# Fitting a helical minibinder to a YdhG-like protein

The target is a bacterial YdhG-like domain-containing protein. Its site spans several strands and adjoining loops, mixing aromatic side chains with lysines and arginines. The binder is a 68-residue miniprotein that meets this surface with two helices. Every structure and outcome here is a computed prediction, not a laboratory measurement.

Target sequence: MAQSPSRTRSATRPATGKPVLLAGGNPQIPKGDGDAPVQAYLDAMPGWKQDVGRRLDALIARNVPDVSKAVRWNSPFYGRAGQGWFLSFHCMTRYIKVAFFRGMSLDPVPPVESRDKDTRYFHIHEGEAFDEALMAHWIRQAATLPGWKP

Starting binder: DPNESPEARRRRERVLREIERLEDFLFDLRLLRMFPLAEIGDPELADRVNAEFFRIADRAVREVAAKL

Each trial makes mutations in the incumbent, the best binder so far, and is judged against it.

## The faces of both helices

Q: What does L16Y+F27M+N50E+F54I do to the starting design?

A: Predicted affinity increases, and this becomes the incumbent. On helix 1, Y16 adds target T93 to leucine's packing against target R94, while flexible M27 trades target Y121 for M92. On helix 2, E50 stays against target W73, and I54 leaves that ring for target L22. No mutation can be credited individually.

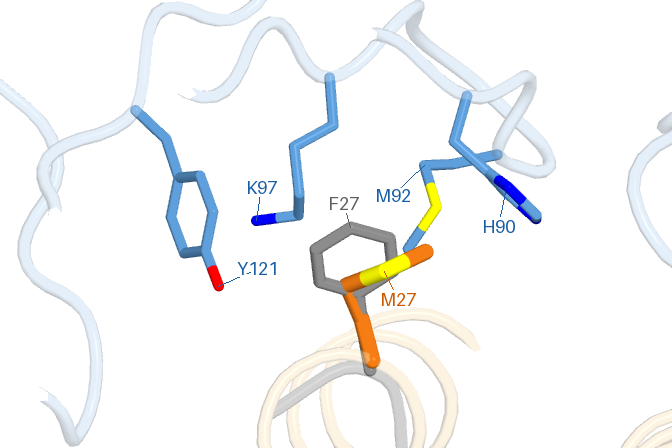
F27M beside target H90, M92, K97 and Y121, with the old side chain gray, the new one orange and target residues blue. Throughout, dashed lines are the polar contacts of just the one model drawn; the discussion ignores those that don't recur across predictions.

Q: How does Y16E+L31R+F35H+E39Q, all on helix 1, fare?

A: The modelled interaction gets weaker. E16 and R31 form salt bridges with target R94 and D116, respectively, but tyrosine's packing disappears. H35 only brushes target W148 and K149, where phenylalanine rests against target W73 and W148, and Q39 contributes little. The new charge pairs apparently cannot repay the lost aromatic packing.

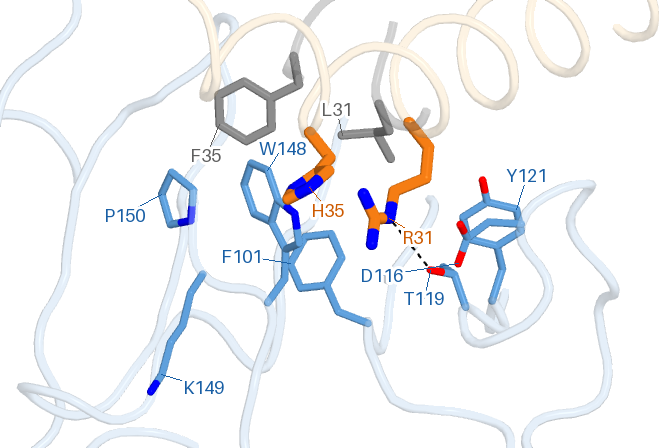
L31R+F35H near target F101, D116, T119, W148 and K149.

## The polar middle of helix 1

Q: What follows from E23R+R30Y+D47S+R62K?

A: A large predicted loss follows, with no reliable placement of the binder. In the incumbent, E23 hydrogen-bonds to target T93, R30 to target W73, S75 and H90, and R62 to target L21, while D47 pairs with target K31. Reversing a charge and replacing arginine with a rigid ring may dismantle this network, though the cause is not isolated.

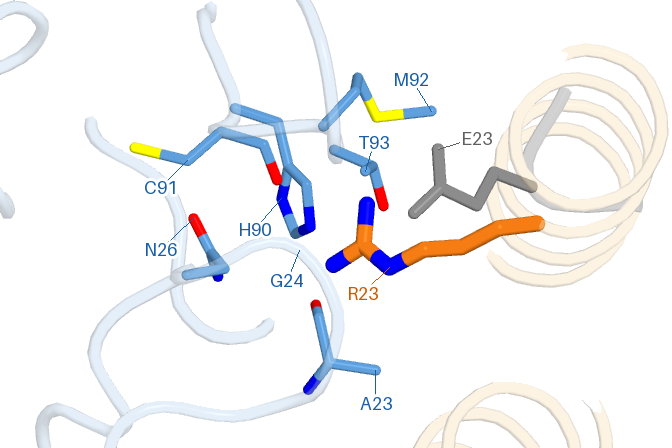
E23R, with the variant laid onto the incumbent's pose, near target H90, M92 and T93.

Q: What happens with D24G alone?

A: Predicted affinity is essentially unchanged, so the incumbent stays. Glycine gives up a hydrogen bond to target Y95 and a salt bridge to target K97, and merely grazes target M92. Those polar contacts seem to bring little net benefit, perhaps because forming them means shedding water.

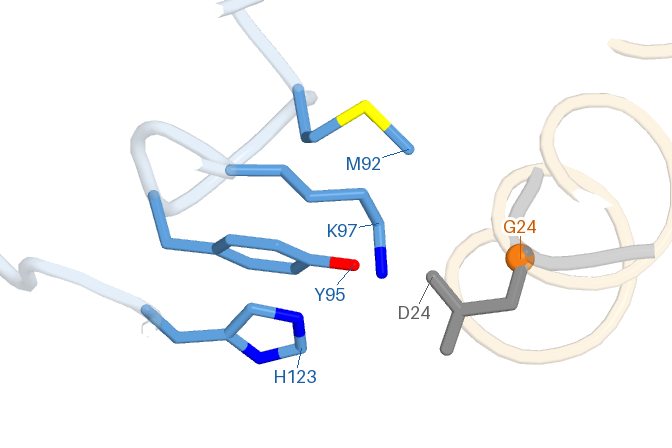
D24G beside target M92, Y95, K97 and H123.

Q: And Y16F+R30L+L31F+E39D?

A: This is a poorer predicted binder. F16 preserves tyrosine's packing, D39 stays clear of the target, and F31 leaves target F101 for F77, S88, A99 and Y121. L30 still touches target W73 but cannot donate arginine's hydrogen bonds, a plausible source of the loss.

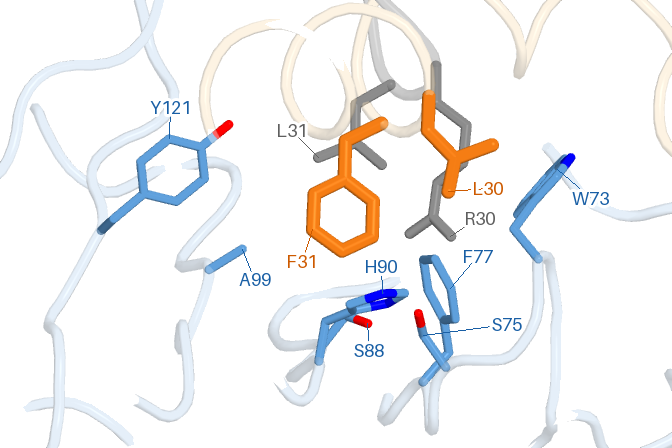
R30L+L31F among target W73, S75, F77, H90 and Y121.

## The aromatic positions

Q: What does adding a hydroxyl through F35Y do?

A: The modelled interaction holds about level, and the incumbent keeps F35. Late in helix 1, tyrosine retains contact with target W148 while losing target W73. Either ring appears acceptable in this setting.

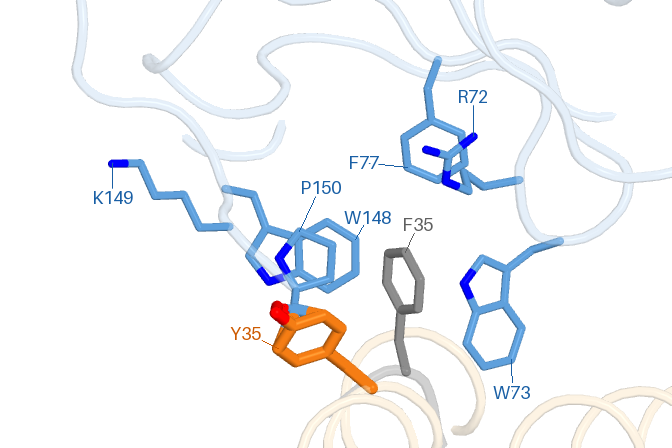
F35Y near target W73, F77, W148 and P150.

Q: Where does V15I+Y16L+M27F+L31I leave the design?

A: There is no clear predicted gain or loss, and the incumbent stands. I15 lies off the interface, L16 loses target T93, F27 regains target Y121, and I31 adds target D116. These helix 1 positions may accept several hydrophobic shapes, or their effects may cancel.

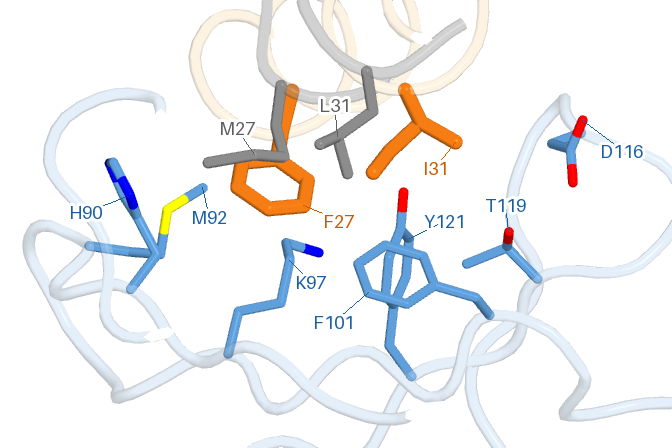
M27F+L31I beside target H90, M92, K97, F101, D116 and Y121.

Q: What about F53H, on helix 2?

A: The modelled interaction gets stronger, and H53 joins the incumbent. Both rings lie against target W73, so that contact does not explain the gain. Elsewhere, binder M34 and F35 gain packing with target F101, and F35 with target D116, while binder R30 loses its bond to target H90. The smaller, more polar ring may let helix 1 settle differently.

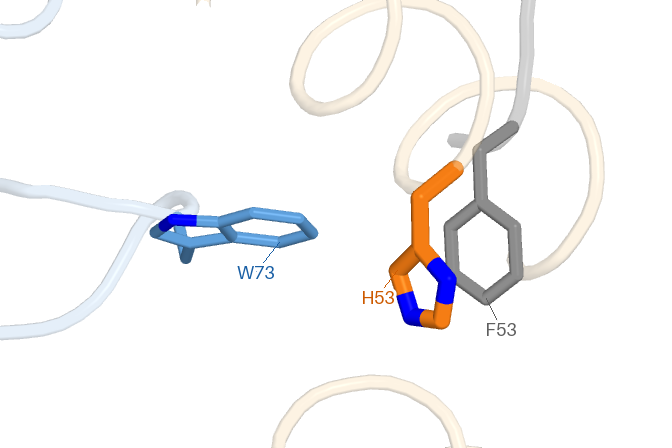
F53H against target W73.

## The acidic side chains and their neighbours

Q: How does the design respond to D28G+V49L+E50D+D58E?

A: Predicted affinity decreases sharply, and no dependable bound arrangement emerges. The incumbent's D28 hydrogen-bonds to target Y121 and the R115 backbone. On helix 2, E50 pairs with target K31, D58 bonds to the target A23 backbone, and V49 skims target W73. Removing one acid and changing the reach of two others could spoil these distance-sensitive contacts; glycine may also loosen helix 1.

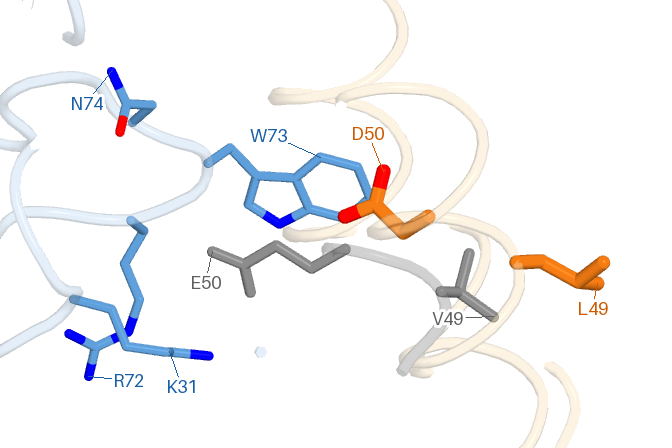
V49L+E50D, with the variant laid onto the incumbent's pose, near target K31, R72, W73 and N74.

Q: What comes of E20P+D24L+D28T+L32Q?

A: The result is a far poorer predicted binder, whose position on the target is uncertain. L32 has no steady contact to lose, but the replaced acids face target R94, K97 and R115. Besides removing that charge match, the trial puts proline inside helix 1, where it probably disrupts the backbone.

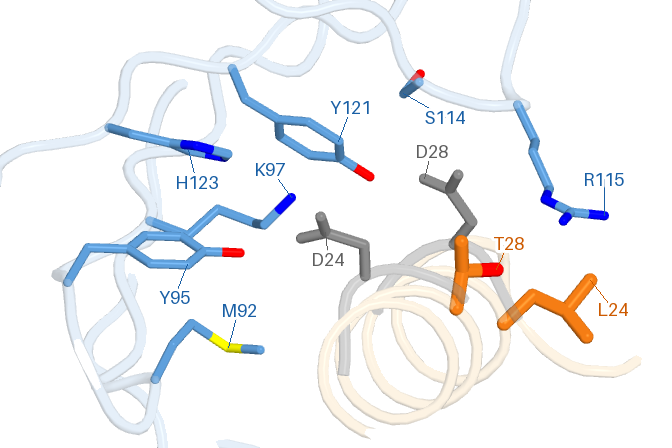
D24L+D28T near target Y95, K97, S114, R115 and Y121.

Q: What is the effect of I19V+E20D+M34E+A38P?

A: The modelled interaction gets much weaker. V19 touches target T93 and D20 keeps the bridge to target R94, so the damage likely lies further along helix 1. E34 abandons methionine's place among target W73, F77, F101 and W148, and P38 loses alanine's contacts with target W148 and P150. A charged carboxylate is probably ill suited to that aromatic pocket.

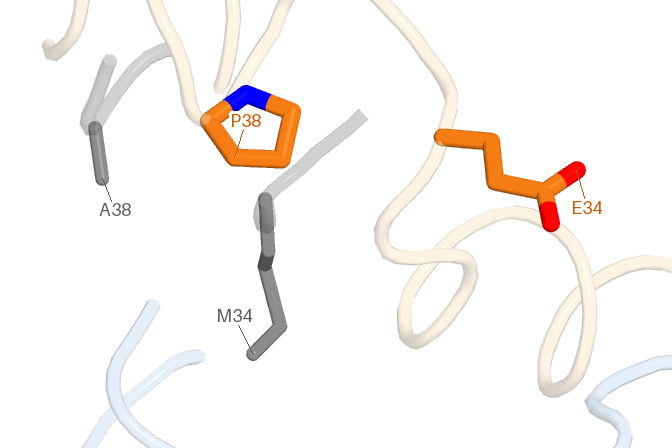
M34E+A38P, with the old binder laid onto the new pose and no target residue close enough to draw.

Q: How does E20N+D24N+I54V+R62A compare?

A: It brings a predicted loss. Both asparagines hydrogen-bond to target Y95, but neutral amides cannot keep the salt bridges to target R94 and K97. V54 moves from target W73 and N74 to L22, and A62 scarcely reaches target A23. Since D24G is tolerated, the other mutations seem likelier causes than the missing charge at position 24.

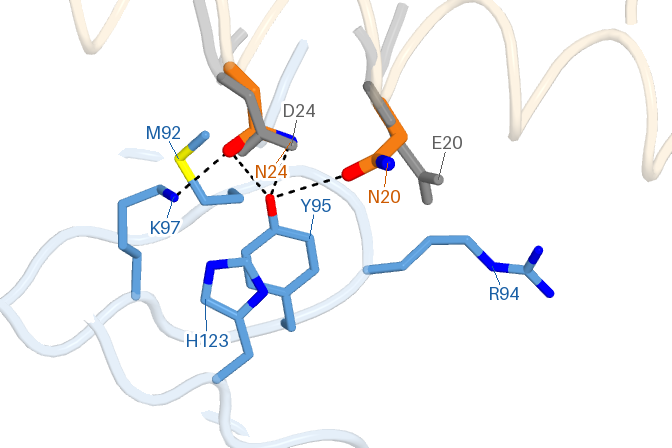
E20N+D24N beside target R94, Y95 and K97.

Q: What does E20D+D28Y+M34E+H53W bring?

A: Predicted affinity falls steeply, and the binder shifts. D20 still pairs with target R94, but Y28 leaves the target's R115 loop for W73, N74, S75 and H90. E34 is out of the aromatic pocket, and binder W53 and R30 are both off target W73. Added bulk and a misplaced charge may together prevent the earlier fit.

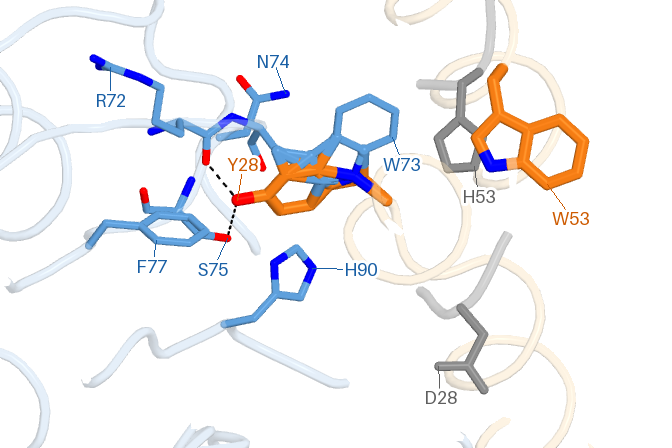
D28Y+H53W, with the old binder laid onto the new pose, near target W73, N74, S75 and H90.

Q: And what of D24Y+F35Y+L37I+V49A?

A: The predicted loss is large. Y24 exchanges the bridge to target K97 for contact with target H123. Y35 loses phenylalanine's packing against target F101, D116 and W148, only grazing the last. I37 stays on target W73, while A49 loses a marginal contact. F35Y alone is neutral in an earlier incumbent, so the companion mutations or the changed setting probably matter.

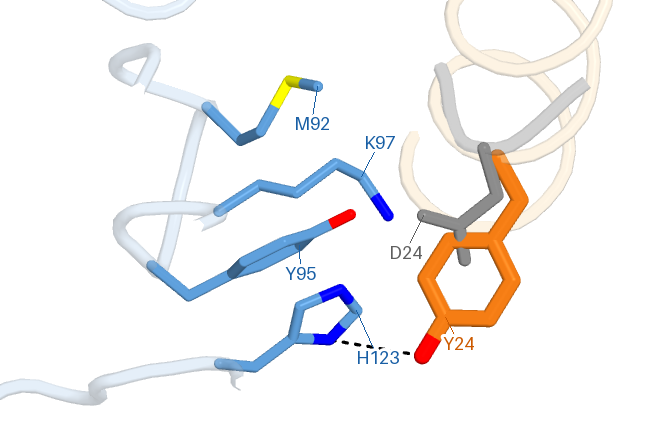
D24Y beside target M92, Y95, K97 and H123.

## Around the target's W73 and R115 loops

Q: How does R30K+L31V+P36A+E63A turn out?

A: It is a better predicted binder and becomes the incumbent. K30 preserves arginine's hydrogen bonds to target S75 and the W73 backbone. Smaller V31 trades target F101 for D116, as binder L32 gains target R115 and D116 and binder M27 gains target Y121. Neither alanine contacts the target steadily, although removing proline may stabilize helix 1. The individual contributions remain unresolved.

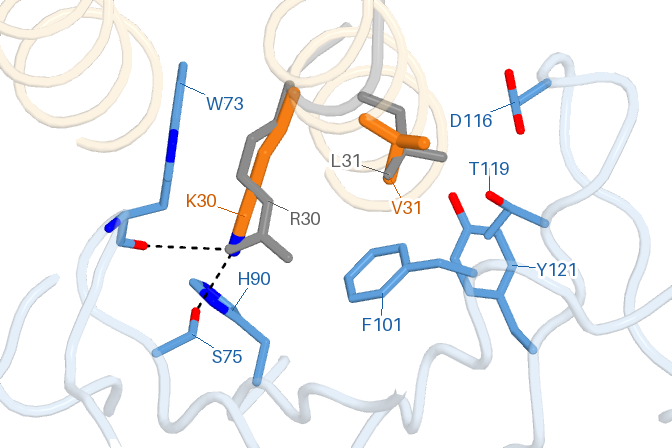
R30K+L31V among target W73, S75, F101, D116 and T119.

Q: What happens with D24E+D28L+F35E+I54W?

A: Predicted affinity decreases greatly. E24 keeps aspartate's contacts, and W54 spreads onto target L22 and H90. However, L28 cannot hydrogen-bond to target R115 or Y121, and E35 lets go of target F101, D116 and W148. Extra packing on helix 2 apparently cannot offset these losses on helix 1.

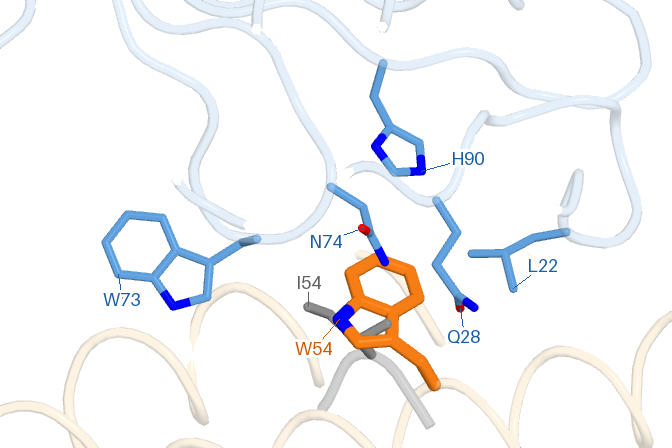
I54W beside target L22, W73, N74 and H90.

## The whole interface

The best design carries L16Y+F27M+R30K+L31V+P36A+N50E+F53H+F54I+E63A. It is a far better predicted binder than the start, with a confidently modelled interface.

Final binder: DPNESPEARRRRERVYREIERLEDFLMDLKVLRMFALAEIGDPELADRVEAEHIRIADRAVRAVAAKL

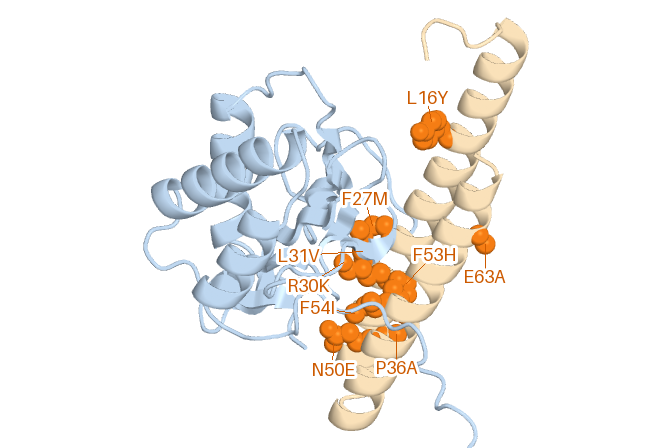
The final complex, with the target pale blue, the binder pale orange and side chains that differ from the start as orange spheres.

The predictions favor acids along helix 1: E13 and E20 facing target R94, E23 bonding to target T93, and D28 bonding to target R115 and Y121. Binder position 24 is less demanding, since glycine is tolerated. Position 30 suits a long, positive hydrogen-bond donor, lysine or arginine, while positions 16, 27 and 31 accept several largely hydrophobic side chains. Binder M34 and F35 supply nonpolar packing against the target's aromatic cluster.

On helix 2, the predictions favor E50 beside target K31, D58 at the target A23 backbone, and H53 against target W73. F53H is the only mutation to show a predicted gain on its own.

They disfavor acids at binder positions 34 and 35, replacing D28, reversing the charge of E23, and adding proline to helix 1. Each of these warnings is an inference from mutations made in combination.